# Designing a minibinder for NrdR

The target is the bacterial transcriptional repressor NrdR.

Target sequence: MPKIIKQRNNMREPFNEQKLREGLYRALEKRPVGEEEVEKLIEDIKKDIRATGEREVKSRLIGEVIMKRLRGLDEVAFIRFASVYRRFEDITEFSEEVEKLTKD

Starting binder: MDDKEEVKFLASGFAYLMKLLKELAKSDGKEAEKIVEKIEKKIEKLKEYSADAKFIGEFFDKIIKRYRKSEGKNIEEIYEEVSDEWSFLI

Predicted structure:
Amino acid sequence: MPKIIKQRNNMREPFNEQKLREGLYRALEKRPVGEEEVEKLIEDIKKDIRATGEREVKSRLIGEVIMKRLRGLDEVAFIRFASVYRRFEDITEFSEEVEKLTKD
Amino acid sequence: MDDKEEVKFLASGFAYLMKLLKELAKSDGKEAEKIVEKIEKKIEKLKEYSADAKFIGEFFDKIIKRYRKSEGKNIEEIYEEVSDEWSFLI
Repeated sequence: MPKIIKQRNNMREPFNEQKLREGLYRALEKRPVGEEEVEKLIEDIKKDIRATGEREVKSRLIGEVIMKRLRGLDEVAFIRFASVYRRFEDITEFSEEVEKLTKD
Repeated sequence: MDDKEEVKFLASGFAYLMKLLKELAKSDGKEAEKIVEKIEKKIEKLKEYSADAKFIGEFFDKIIKRYRKSEGKNIEEIYEEVSDEWSFLI
């Protein structure tokens, strides 16, 4: 797995699968998504990150991969995850994006 | 429960809270306190709506409680701190 470049301070950290798993279980708590689906989601996220071919990836890229996969899986979980991931400076754009989910 | 209805409730609630947080960042004194009270009321509505809404409500609740305890610490800094603690990217 590539190392993660933190957006806040540009520090490099190893990919932490356990932290990802814990966060996904929190976002999917009491949603109609089983443990097998969550484990598959984790593997798909890892595949998407590896497919970049990069030795190091920005944490923003990882967040975008996660949000894309979650949106296709469970829109409530997507909102839960996105609410804690988005940076304060991105709030207005994100709010407009989330409101689009109510159209259909 | 209808997921479309819940998504709409969550989306509008989240958008409202984020708007209030941005306004709070630009405010002080009595204006800031009024905004904090609006935020707290919305958080309680989220926590009461459903178990799924409680996750979002608890995130904002942690932010606003830390803000009150700090007595004027920058709300943007607090948001980023709590976001980092709750993020599964770290």

All structures and outcomes here are computed predictions about the binding interface, not measurements.

## The helical face and the tail

Round 1. L10M/A15L/I90Q changes two residues in the binder's helix 1 and the tip of its C-terminal loop. The starting binder cannot be placed reliably, so its contacts are unknown. Is predicted binding better afterward?

Prediction: Better, yes, and this becomes the parent, the design that subsequent substitutions modify. M10 rests on target V76 and I79, L15 meets target S95, V98 and E99, and Q90 hydrogen-bonds to target K6 and R87. Nonpolar packing and a polar tip may both help.

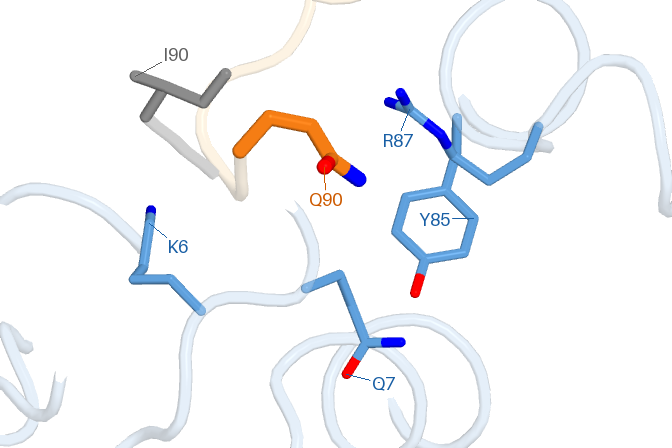
I90Q near target K6, Q7, Y85 and R87, with the old side chain gray, the new one orange and the target's residues blue. Dashes in these pictures mark polar contacts in a single prediction; some don't hold up in repeat predictions, and the text doesn't count them.

Round 2. In the parent, F55 of helix 3 lies against target R80 and V84, while E80 of helix 4 forms a salt bridge with target R87. Is the binder expected to bind better with F55M/E80K?

Prediction: No, worse, and no reliable pose remains. Losing the ring or placing a positive charge beside an arginine could be responsible.

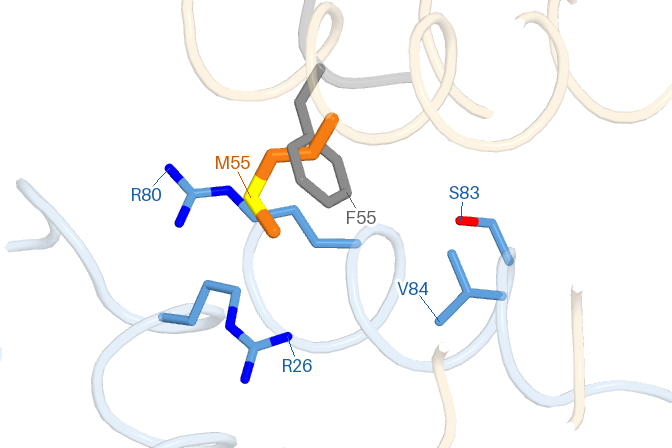
F55M near target R26, R80, S83 and V84.

Round 3. Binder L89 nestles against target I66, F81 and Y85, and L15 and F55 sit as just described. Would L15F/F55M/L89I improve predicted binding?

Prediction: Probably not; it looks worse, and the placement is uncertain. F55M recurs from round 2, making it a suspect, though the other shape changes could also matter.

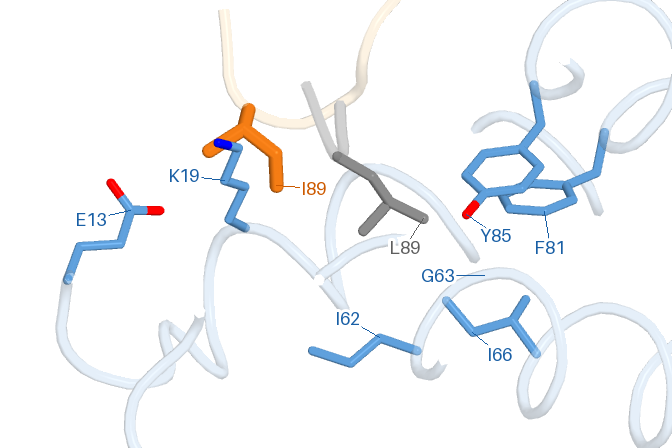
L89I near target I62, I66, F81 and Y85.

Round 4. Binder F14 touches target S83, F94 and V98. Binder E80 pairs with target R87 and hydrogen-bonds to the backbone of target F88. Might F14L/E80D make a weaker binder in the model?

Prediction: Not weaker; stronger, in fact, and both substitutions carry forward. Each smaller residue keeps its partners, while binder Y79 gains packing on target R87 and I91. The helices may seat more closely.

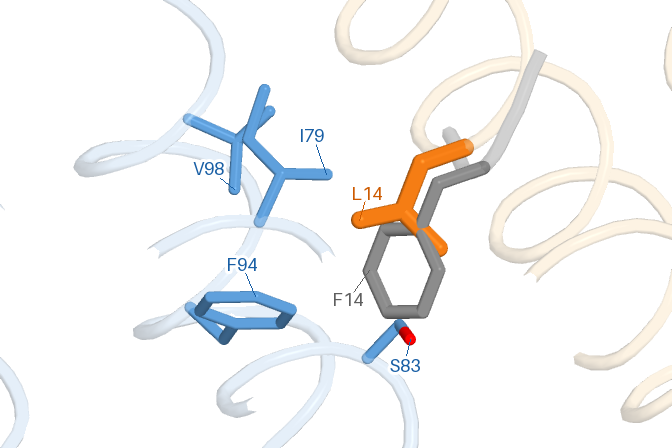
F14L near target I79, S83, F94 and V98.

Round 5. Binder D3 pairs with target R31, V7 touches target E75, V76, I79 and L101, M18 touches target I91, F94 and S95, and F55 covers target R80 and V84. Does D3Y/V7Y/M18L/F55D send computed binding up, down or leave it flat?

Prediction: Far down, with no dependable pose. A lost salt bridge, crowding at position 7 and a charge replacing the ring at 55 are all plausible causes.

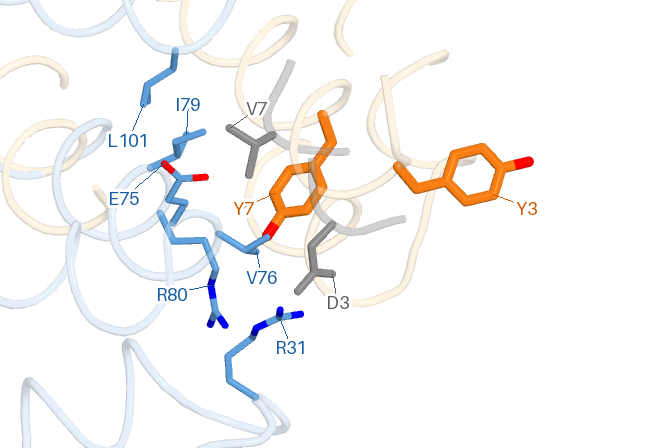
V7Y and D3Y near target R31, E75, V76, I79 and L101.

## The C-terminal loop and its neighbors

Round 6. Binder L14 and L15 lie around target V98, L89 packs against target L20, I66 and F81, and Q90 grazes target K6, R8 and K19. Going by the model, would you keep L14M/L15I/L89Q/Q90N or drop it?

Prediction: Drop it; binding suffers. M14 and I15 still reach the target, but Q89 and N90 have no stable partners. Polar glutamine probably suits the nonpolar site at 89 poorly.

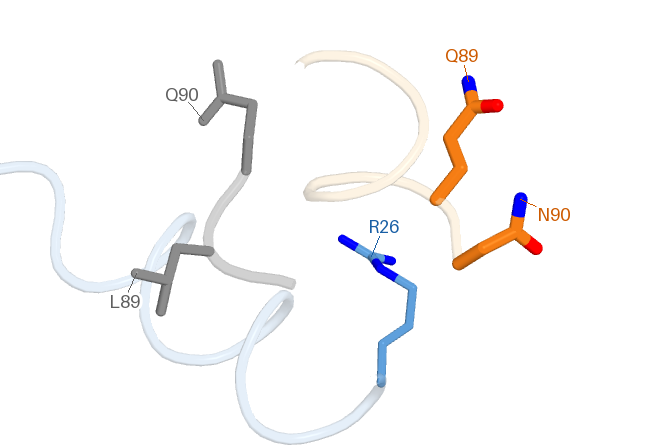
L89Q and Q90N, shown with target R26.

Round 7. Binder E76 lies against target F88, and L89 occupies the same nonpolar site. Is predicted binding better after E76V/L89M?

Prediction: Not better; about the same, so the parent stays. V76 still meets target F88, and M89 touches target I62, I66 and Y85. Methionine seems an adequate nonpolar stand-in.

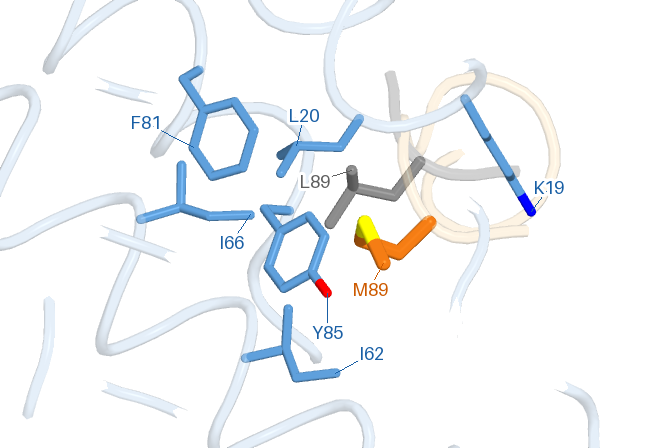
L89M near target L20, I62, I66, F81 and Y85.

Round 8. Binder S87 only brushes target R26 and Y85, while E76 touches target F88. Does the modelled binder bind better with E76K/S87F?

Prediction: Yes, better, and this is the new parent. F87 settles against target G23, F81 and V84. K76 forms a salt bridge with target E89, although it also lies near the positive target R87. The added nonpolar burial and the charge pair could each contribute.

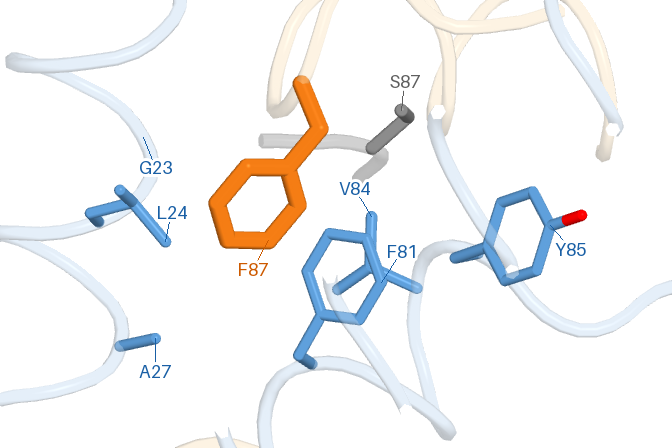
S87F near target G23, L24, A27, F81, V84 and Y85.

Round 9. The ring of binder F88 rests on target K19 and L20, and its backbone hydrogen-bonds to target K6. Would F88H improve predicted binding?

Prediction: Probably not; it looks worse. H88 only skims target K19 and loses the hydrogen bond. This lone substitution suggests that the site prefers a larger, less polar ring.

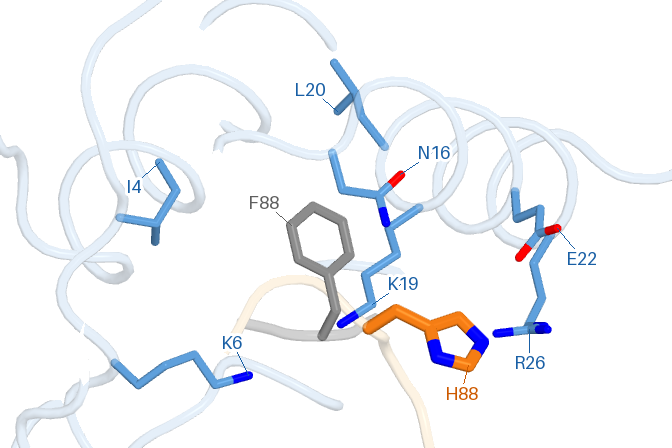
F88H near target I4, K6, K19 and L20.

Round 10. Binder F59 lies on target S83 and V84. Binder L89 packs against target I62, F81 and Y85, with a backbone hydrogen bond to target S59. Might F59L/L89A weaken predicted binding?

Prediction: Yes, it makes a weaker binder. L59 keeps its partners, but A89 has no lasting contact. Alanine is likely too short for this site, although the change at 59 may share the cost.

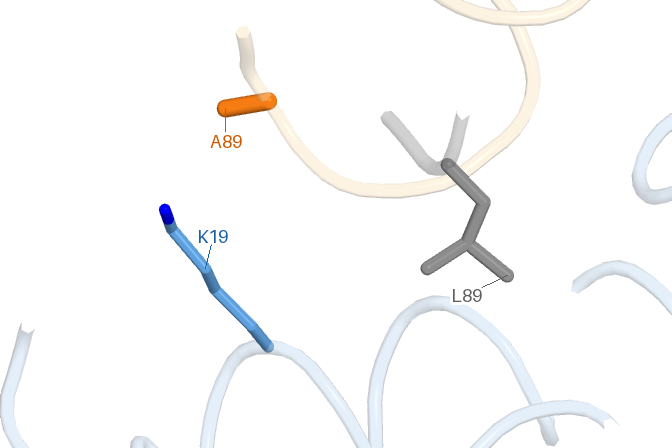
L89A, shown with target K19.

Round 11. Binder F87 sits against target G23, F81 and V84, and binder F88 against target K19 and L20. Is computed binding up, down or flat with F87N/F88G?

Prediction: Down. N87 hydrogen-bonds to target R26 and V84, and G88 to target K19, but the packing of both rings disappears. The new polar contacts apparently cannot repay that loss.

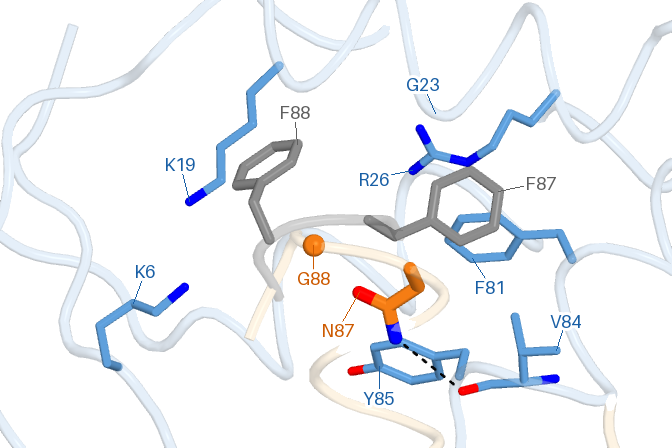
F87N and F88G near target K19, G23, R26, F81 and V84.

## The two ends of the chain

Round 12. Near the start of helix 1, binder D3 forms a salt bridge with target R31, while E6 has no regular partner. On the prediction, would you keep D3E/E6L or drop it?

Prediction: Keep it; binding improves, giving a new parent. E3 preserves the salt bridge and L6 reaches target V76. Extra nonpolar contact may explain the gain, as may the longer acid.

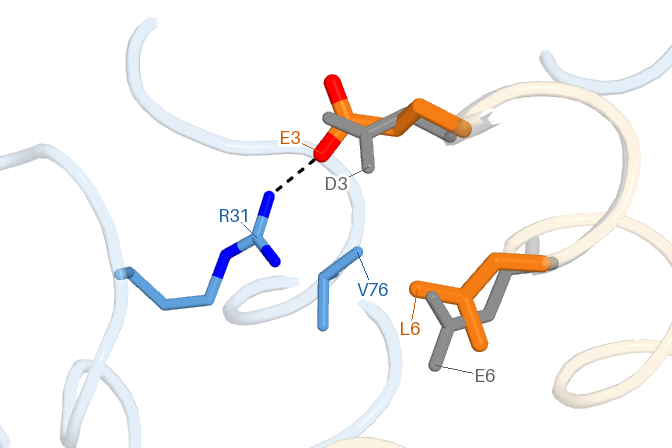
D3E and E6L near target R31 and V76.

Round 13. Binder K19 touches target I91, and Q90 hydrogen-bonds to the backbone of target Q7, R8 and Y85. Is predicted binding better after K19E/Q90N?

Prediction: No, it is worse. E19 loses touch with the target, and N90 bonds to target K6 and S59 instead. The shorter amide may anchor the tail less well, but here, as in round 6, it has company.

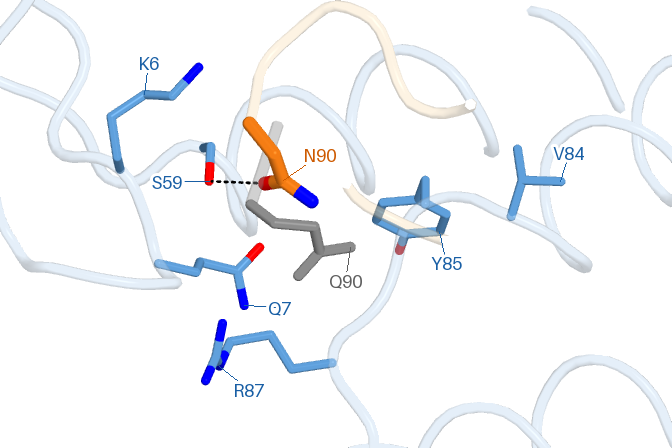
Q90N near target K6, Q7, S59, Y85 and R87.

## Helix 3 and the helices beside it

Round 14. Binder L21 and Y79 both touch target F88, and Y79 hydrogen-bonds to the backbone of target S83, V84 and R86. Binder F60 grazes target S83. Is the binder expected to bind better with L21G/F60L/Y79I?

Prediction: No, far worse. L60 and I79 touch target F88, but G21 makes no stable contact and Y79's hydrogen bonds are gone. Losing the hydroxyl is a likely cost, and glycine may also loosen helix 1.

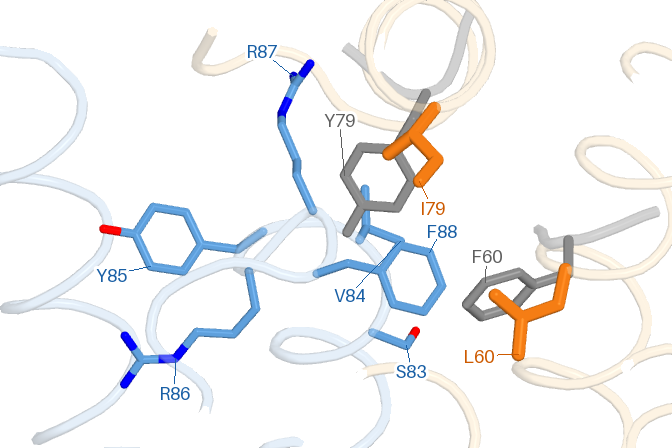
Y79I and F60L near target S83, V84, R86, R87 and F88.

Round 15. Binder F60 sits at the interface's edge, just reaching target S83. Would F60W improve predicted binding?

Prediction: Probably, yes, and it enters the parent. W60 also only grazes target S83, and a few contacts elsewhere disappear, so the contacts do not explain the gain.

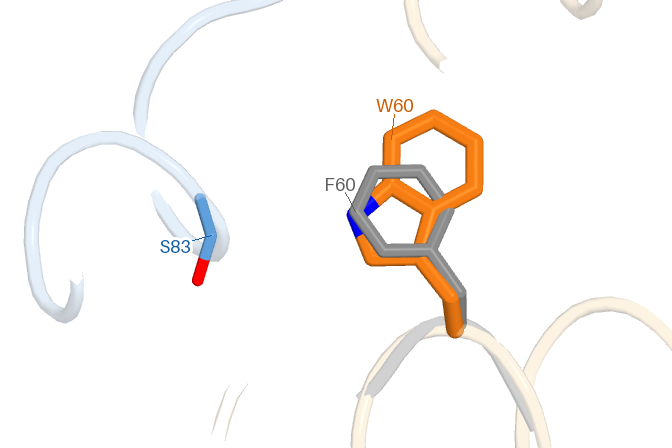
F60W near target S83.

Round 16. Binder S12 and K42 have no consistent target contact, A25 touches target F88, and W60 brushes target S83. Might S12L/A25S/K42V/W60Y make a weaker binder in the model?

Prediction: Not weaker but stronger, and all four carry forward. L12 just reaches target V98, S25 and Y60 keep the old partners, and V42 stays clear of the target. Binder M18 gains contact with target D90, and K76 regains packing on target E89. Small adjustments in fit may be responsible.

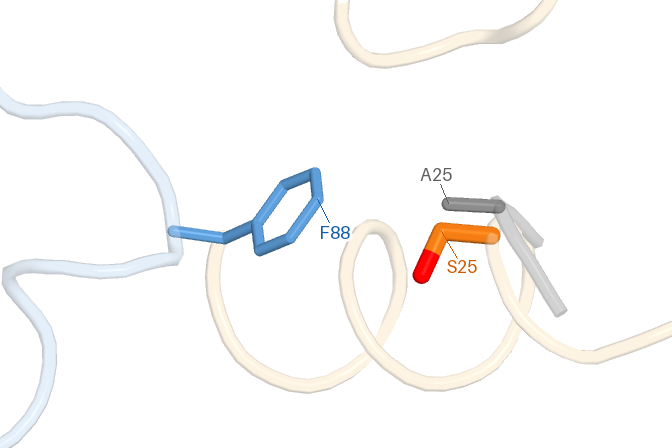
A25S near target F88.

Round 17. Binder F55 packs against target R26, R80 and V84, F59 lies on target S83 and V84, and E81 skims target R8. Is computed binding up, down or flat with F55R/F59L/E81P?

Prediction: Far down, so the parent stays. The pose shifts, R55 and L59 lose contact, and P81 only brushes target V84 and R86. Target arginines may repel R55, and proline may disrupt helix 4.

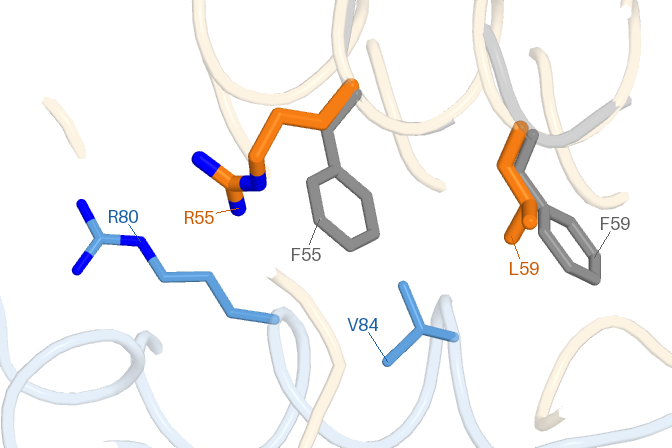
F55R and F59L, shown with target R80 and V84.

## What NrdR wants from a binder

The best design comes from round 16. It has a confidently modelled interface and is predicted to bind far better than the start.

Final sequence: MDEKELVKFMALGLLYLMKLLKELSKSDGKEAEKIVEKIEKVIEKLKEYSADAKFIGEFYDKIIKRYRKSEGKNIKEIYDEVSDEWFFLQ

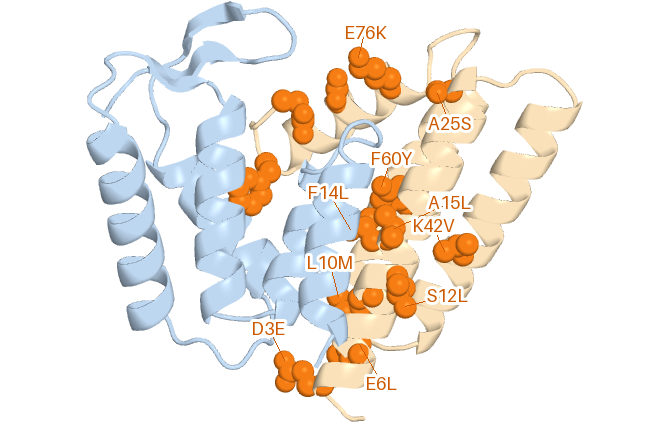
The final complex, with the target pale blue, the binder pale orange and side chains that differ from the start as orange spheres.

The predictions favor nonpolar residues along binder helix 1. V7, M10, A11, L14, L15 and M18 cover a surface that includes target V76, I79, I91, F94, V98 and L101. In helix 3, binder F55 and F59 cover target V84. Every variant replacing either ring fares worse, though always alongside other substitutions.

In the binder's loop, the predictions favor phenylalanine at 87 against target G23 and F81, phenylalanine at 88 against target K19 and L20, and leucine or methionine at 89 against target I62 and Y85. Binder Q90 and Y79 supply hydrogen bonds to the target's backbone.

Around this core, the model favors complementary charges. Binder E3 and D52 pair with target R31, D80 with target R87, D84 with target K6 and R8, and K76 with target E89.

The predictions argue against small or polar residues at binder positions 87 to 89, with F88H the clearest case. More tentatively, they disfavor a charge at 55, lysine at 80, a bulky ring at 7, loss of the tyrosine at 79, and glycine or proline within the contacting helices.